# Fitting a nanobody to a DUF3768 domain

How does one binder meet both greasy aromatic rings and a loop full of acids? That is the problem at this site on a DUF3768 domain-containing protein from Alphaproteobacteria. Its strands display phenylalanine and tyrosine, while a neighboring loop carries carboxylates, which are costly to pull out of water without a polar partner.

The target sequence: MTNDTAQRTEATRRLNEQARSNPGIACRANITIGFQSLSDADRIGALSQIIAFTDFTGENDPHGEQDFGAVYRLASGEWTQQRPQDDKQISETVFWKIDYYDNALEFGSDAPWDASKTTRVMTIMLASEY

The starting nanobody: QLQLQESGPGLVKPSETLSLTCTVSGGSINWDYYAWSWIRQPPGKGLEWIGHIIVGGTTKYNPSLENRVTISVDTSKNQFSLKLSSVTAADTAVYYCARAHLSHHSRGDYDYRGQGTLVTVSS

This is the structural model for those sequences.
């Protein structure tokens, strides 16, 4: 029985929520060259959706960690976290991803539920860079 | 419940093209959060990653195979495909299609994998 595993998964999720909501404060932010090449309006629009991201489902977040997501720019220039059904409506896709490192940033953390042993790095990138 | 099923010829002649299709049921392939992968296991050897496709993202191949391999997707049929050209006996293997969430795909953590299909390269 893995009741302890479920508790660790929820602790990991809560830490990821804090990291995503407070980039550069609750995590180290890694901004790719492709994302930096977007206009000011696009970077602000994408970051606003990432910070406020809630579009998690059993299908897109099967492990319950809430450590990855996509945000989309529509043809109108508006950014959304909800994927439109018509792919032609999407003019840009940005991924955000949280990775767990030990505090020396040398290896992956084996205790992502424990903030004292884990440094979170959130990478924000174009889907084409992944 | 999501299911992946490989299909294609089990016997391929040397120098010809191996062609497999993975049919996805119980879920949509048109989804950005996942990499759709082909892997294989030659007799008596470990698993070898062939490549993957991310719908709306990139396609990547094992460097040792990249000049012979094409992976493509047909979202209208909910399928993705493998073509491996100029096969030799070394390409005899059990071939699997698989899905990995992009948060974990670099670790080979496939959450769904097909049953596998044996492809024999023989005259």
């Amino acid at each position: 029985m893995t009741n302890d595993t479920a508790q660790r998964t929820e602790a990991t999720r809560r830490l990821n929520e804090q990291a995503r909501s407070n980039p550069g404060i609750a995590c180290r932010a890694n901004i790719t060259i492709g994302f930096q090449s977007l206009s000011d309006a696009d970077r602000i629009g994408a970051l606003s959706q990432i910070i406020a991201f809630t579009d998690f489902t059993g299908e897109n977040d099967p492990h319950g960690e809430q450590d990855f997501g996509a945000v989309y720019r529509l043809a109108s220039g508006e950014w959304t976290q909800q994927r439109p059904q018509d792919d032609k409506q999407i003019s840009e896709t940005v991924f955000w991803k949280i990775d767990y490192y030990d505090n020396a940033l040398e290896f992956g953390s084996d205790a992502p539920w424990d903030a004292s042993k884990t440094t979170r790095v959130m990478t924000i990138m174009l889907a084409s860079e992944y | 419940q999501l299911q992946l099923q490989e299909s294609g010829p089990g016997l391929v002649k040397p120098s010809e093209t191996l062609s497999l299709t993975c049919t996805v049921s119980g879920g949509s392939i048109n989804w950005d959060y996942y990499a759709w992968s082909w892997i294989r296991q030659p007799p008596g050897k470990g698993l070898e990653w062939i490549g993957h496709i991310i719908v709306g993202g990139t396609t990547k191949y094992n460097p040792s195979l990249e000049n012979r391999v094409t992976i493509s997707v047909d979202t209208s049929k909910n399928q993705f495909s493998l073509k491996l050209s100029s096969v030799t006996a070394a390409d005899t293997a059990v071939y699997y299609c698989a899905r990995a969430h992009l948060s974990h795909h670099s670790r080979g953590d496939y959450d769904y994998r097909g049953q596998g299909t044996l492809v024999t390269v023989s005259s």

All structures and binding changes here come from computer predictions, not experiments. Residues are numbered sequentially along each chain, not by an antibody scheme. Every edit is to the nanobody, and each mutant is built on and compared with the current lead, initially the starting design.

## CDR1 and CDR3 at the aromatic strands

What does Y33W do in CDR1? Predicted binding is about unchanged, so the current lead stays. Tyr33 rests against the target's Asn60, Phe68, Gly69 and Ala70 and hydrogen-bonds to the Ala70 backbone. Tryptophan keeps the first two partners and trades the rest for target Glu59 and Arg83, apparently an even exchange.

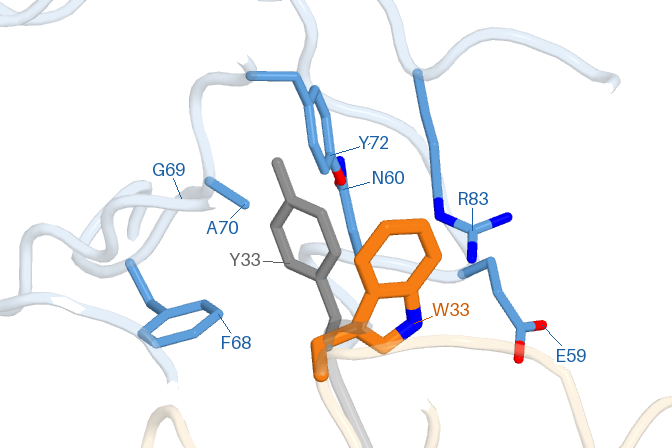
Y33W near target Asn60, Phe68 and Ala70, with the old side chain gray, the new one orange and target residues blue. Each close-up shows one of several predicted models, with close polar atoms joined by dashes; the discussion ignores those that don't recur across predictions.

How does L102I+S103I fare in CDR3? It is predicted to diminish binding sharply. Leu102 nestles among the target's Phe68, Phe95 and Tyr130, its backbone hydrogen-bonded to Tyr130, while Ser103 only grazes the target. The model cannot place this mutant reliably. Branching near the backbone may crowd the loop, but neither edit can be singled out.

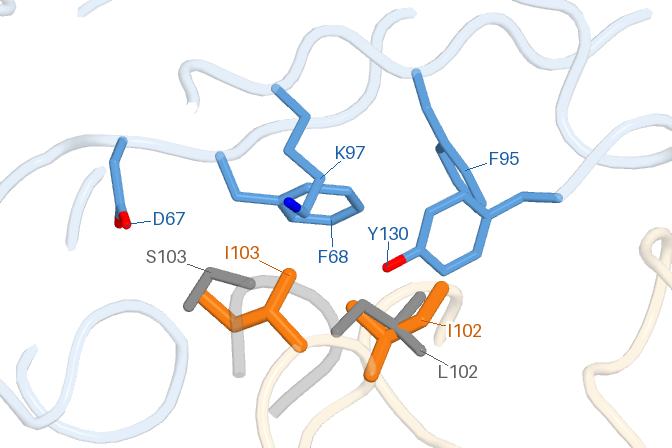
L102I+S103I beside target Phe68, Phe95, Lys97 and Tyr130.

What about Y33F? This mutant is far less likely to bind, by the model, and has no dependable docked structure. Phenylalanine lacks the hydroxyl that presumably bonds to target Ala70. Tryptophan also loses that bond, but its larger ring may compensate in a way phenylalanine cannot.

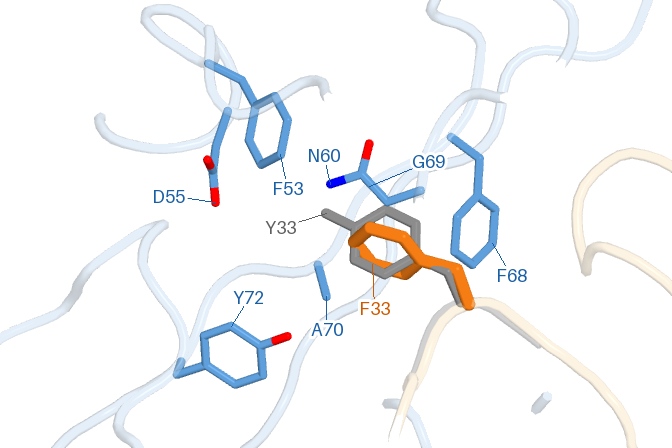
Y33F near target Phe68, Gly69 and Ala70.

What follows from Y34N, next door? Predicted binding diminishes. Tyr34 hydrogen-bonds to the backbone of target Glu59, whereas asparagine, probably too short, makes no lasting contact.

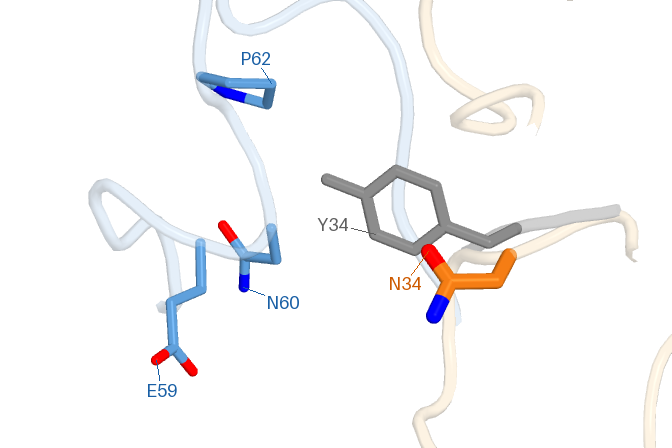
Y34N facing target Glu59, Asn60 and Pro62.

Does D32I change anything? Predicted binding holds roughly level, and Asp32 stays. The aspartate hydrogen-bonds to target Tyr72, forms a salt bridge with Arg83 and touches Phe95. Isoleucine keeps only Phe95. Shedding the cost of burying a charge may offset the lost bonds.

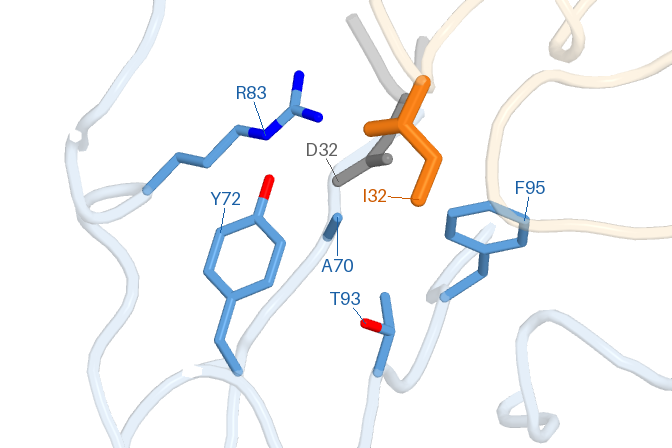
D32I among target Tyr72, Arg83 and Phe95.

## Along the acidic loop and the target's C-terminus

What happens with H104R in CDR3? The edit is predicted to boost binding, and this mutant becomes the current lead. His104 simply leans on target His63. Arginine keeps that contact, adds a hydrogen bond to it and forms a salt bridge with target Glu65, suggesting that a long cation suits this edge of the loop.

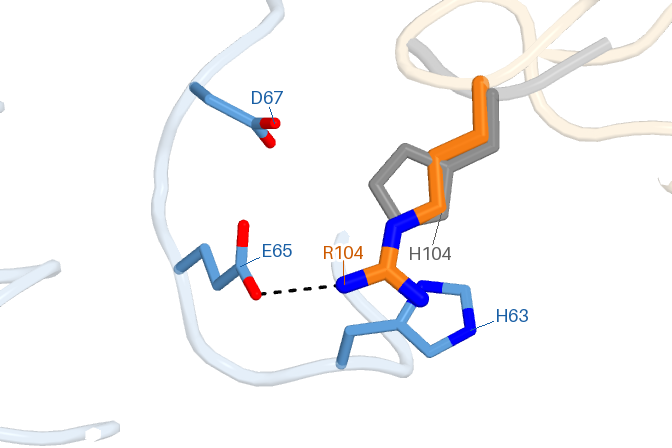
H104R with target His63, Glu65 and Asp67.

And W31R in CDR1? By the model, this mutant is less likely to bind. Trp31 only brushes target Glu59 in the current lead, and arginine forms a salt bridge there. However, the nanobody's Tyr33 loses its packing against target Gly69 and Ala70, which may outweigh the gain.

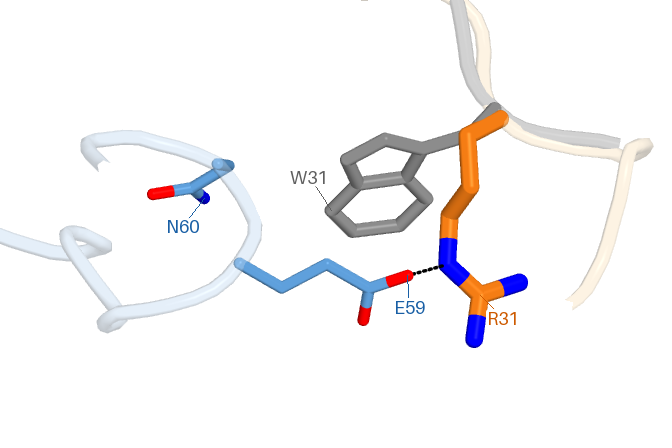
W31R beside target Glu59 and Asn60.

Where does I54D+L102V land? Predicted binding falls steeply, with no trustworthy pose to inspect. Ile54 in CDR2 and Leu102 both lie against Tyr130, the target's last residue. Adding a charge beside that ring while shrinking another neighbor may spoil the nonpolar fit, though this pair cannot separate the two effects.

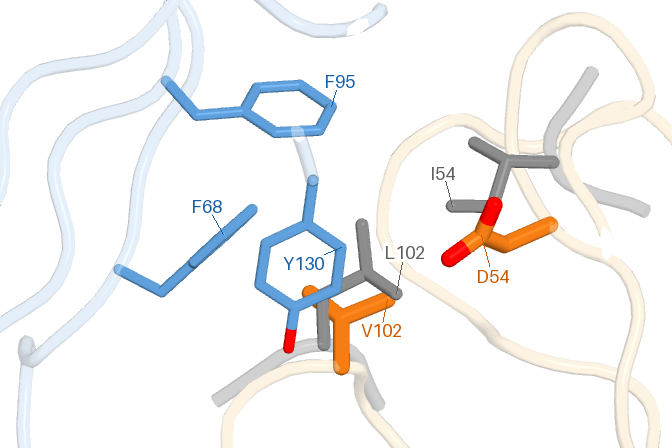
I54D+L102V around target Phe68, Phe95 and Tyr130.

How does Y34S compare? It is predicted to diminish binding. Like asparagine, serine loses the bond to the target's Glu59 backbone and finds no stable replacement. A hydroxyl evidently needs the reach of tyrosine's ring to be useful here.

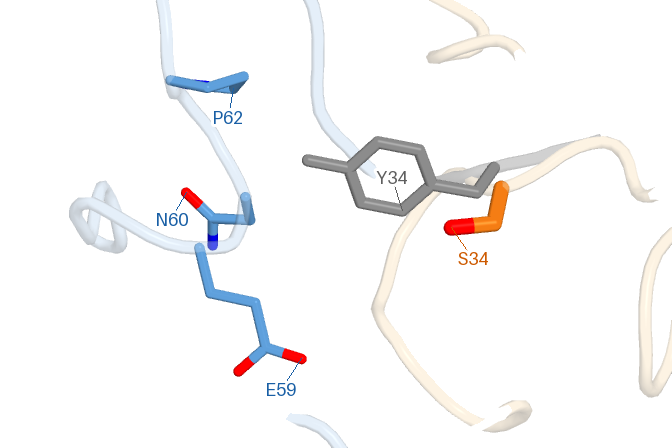
Y34S facing target Glu59, Asn60 and Pro62.

What comes of H101R? The model rates it far less likely to bind. His101 hydrogen-bonds to the target's Asn60 backbone and sits against Pro62 and Phe68. Arginine keeps the first two and adds salt bridges to target Asp61 and Asp67, but gives up Phe68, while the nanobody's Arg104 loses its bond to target His63. A compact ring may matter more than charge, though the contacts hardly explain so large a drop.

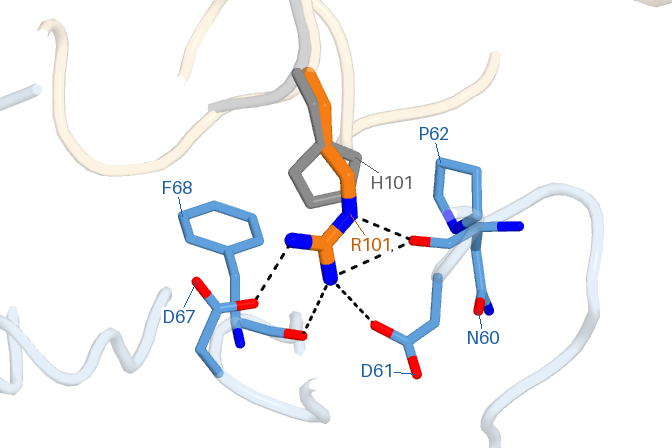
H101R among target Asp61, Pro62, Asp67 and Phe68.

What does L102R do, one position along? A large loss of binding is predicted, and the model settles on no convincing complex. The likely trouble is a charged group among target Phe68, Phe95 and Tyr130, where leucine offers hydrocarbon.

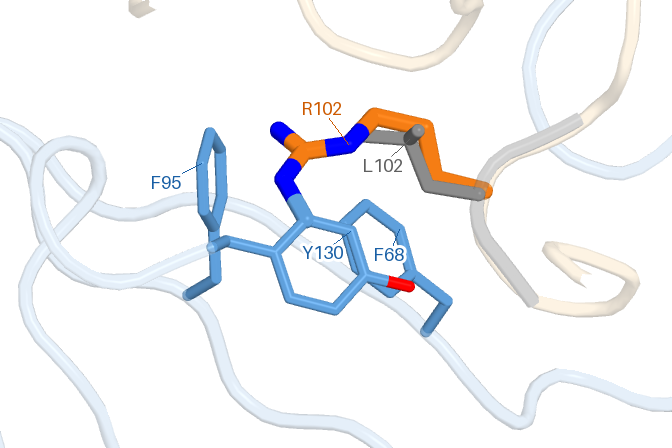
L102R with target Phe68, Phe95 and Tyr130.

How does W31N turn out? It is more likely to bind, by the model, and joins H104R in the current lead. Asparagine turns tryptophan's glancing contact with target Glu59 into a hydrogen bond, and the nanobody's Asn30 gains one to target Asp87. Unlike arginine, it leaves the packing of nearby Tyr33 intact, which may explain the difference.

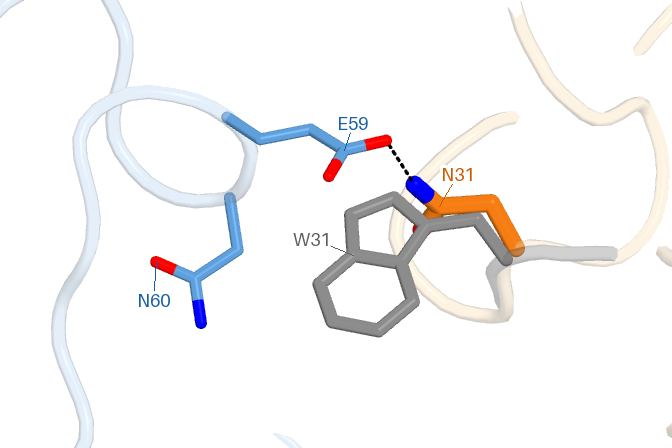
W31N beside target Glu59 and Asn60.

What is the effect of H101M+H105L? Predicted binding diminishes. Methionine touches target Pro62 and His63 but loses histidine's Asn60 bond and Phe68 contact. Leu105 lies against target Tyr130, as His105 does. The contacts point toward position 101, although neither edit is tested alone.

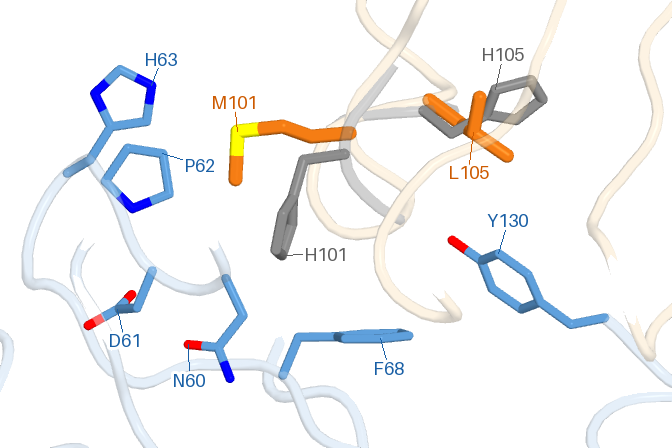
H101M+H105L with target Asn60, Pro62, His63, Phe68 and Tyr130.

## The aromatic patch and the rim of the site

What does L102V do by itself? It is predicted to diminish binding. Valine keeps the backbone bond to target Tyr130, but of leucine's three aromatic partners it packs against only Phe68. The steeper fall with I54D+L102V suggests that Asp54 does additional harm, though that mutant also lacks W31N.

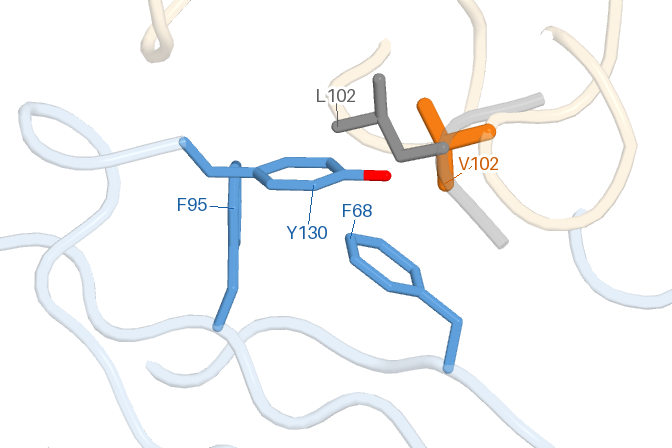
L102V near target Phe68, Phe95 and Tyr130.

How about N30W+R104H? The pair is less likely to bind, by the model. Trp30 preserves the hydrogen bond to target Asp87 and adds packing there and on Arg83. His104 gives up the bond to target His63 and the salt bridge to Glu65. Undoing the earlier gain is the probable cause, and tryptophan's own effect remains unknown.

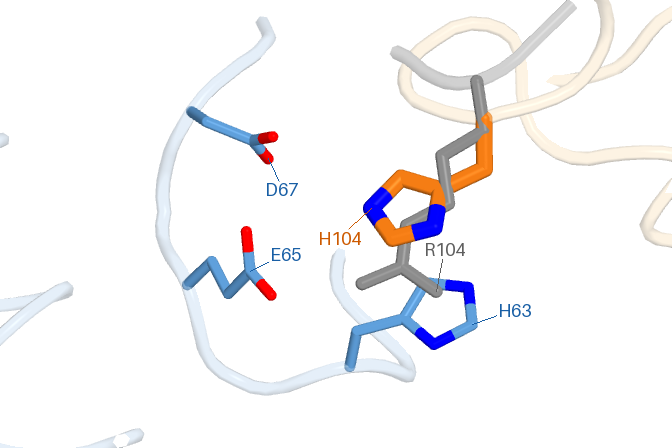
R104H with target His63, Glu65 and Asp67.

What does G56V+H105V bring? It is predicted to boost binding, and both edits enter the current lead. Gly56 has no persistent contact, whereas Val56 reaches target Phe95 and Ala127. Val105 only skims target Tyr130, which histidine packs against. Meanwhile, the nanobody's Thr58 settles onto Tyr130 and replaces its own chain's Lys60 in bonding to that residue's backbone. Broader CDR2 packing is a plausible explanation, but the credit belongs to the pair.

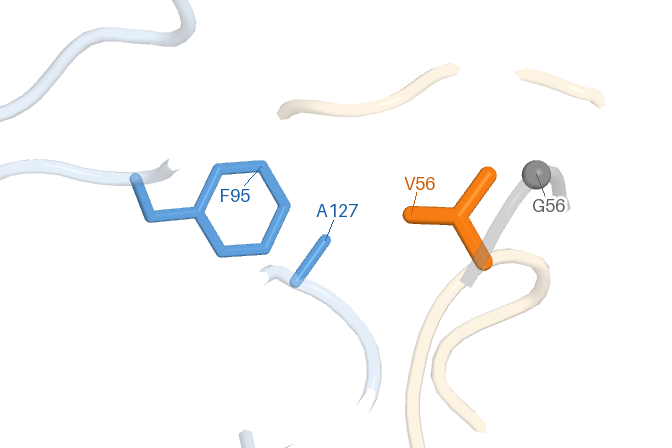
G56V beside target Phe95 and Ala127.

## The whole interface

The best design overall carries W31N+G56V+H104R+H105V and is far more likely to bind than the start, by the model, with a confidently predicted interface.

Its sequence: QLQLQESGPGLVKPSETLSLTCTVSGGSINNDYYAWSWIRQPPGKGLEWIGHIIVVGTTKYNPSLENRVTISVDTSKNQFSLKLSSVTAADTAVYYCARAHLSRVSRGDYDYRGQGTLVTVSS

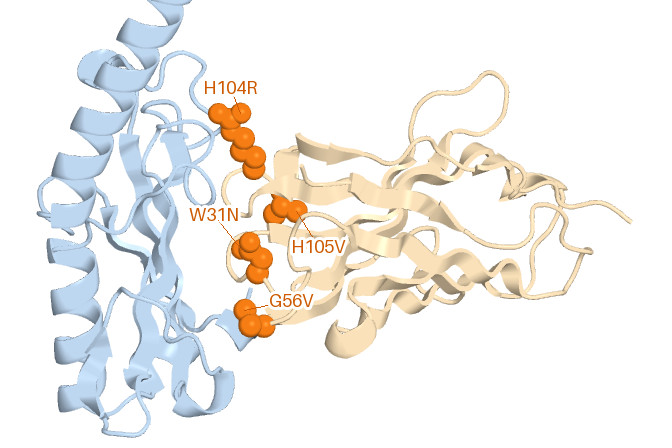
The final complex, with the target pale blue, the nanobody pale orange and side chains that differ from the start as orange spheres.

The predictions favor a nonpolar center, with the nanobody's Leu102 against target Phe68, Phe95 and Tyr130. Ile54, Thr58 and Val56 extend that surface, the last tested only alongside Val105. Around it they favor rings that can hydrogen-bond: tyrosine or tryptophan at binder position 33, tyrosine at 34 and histidine at 101. Along the acidic loop they prefer Asn31 facing target Glu59 and Arg104 facing target Glu65, while binder position 32 accepts either aspartate or isoleucine.

They disfavor shortening or charging Leu102, phenylalanine at 33 and small polar residues at 34. Nor do they reward positive charge everywhere near the acids: arginine at 31 or 101 gains salt bridges, yet packing on the target's strand is lost and predicted binding falls.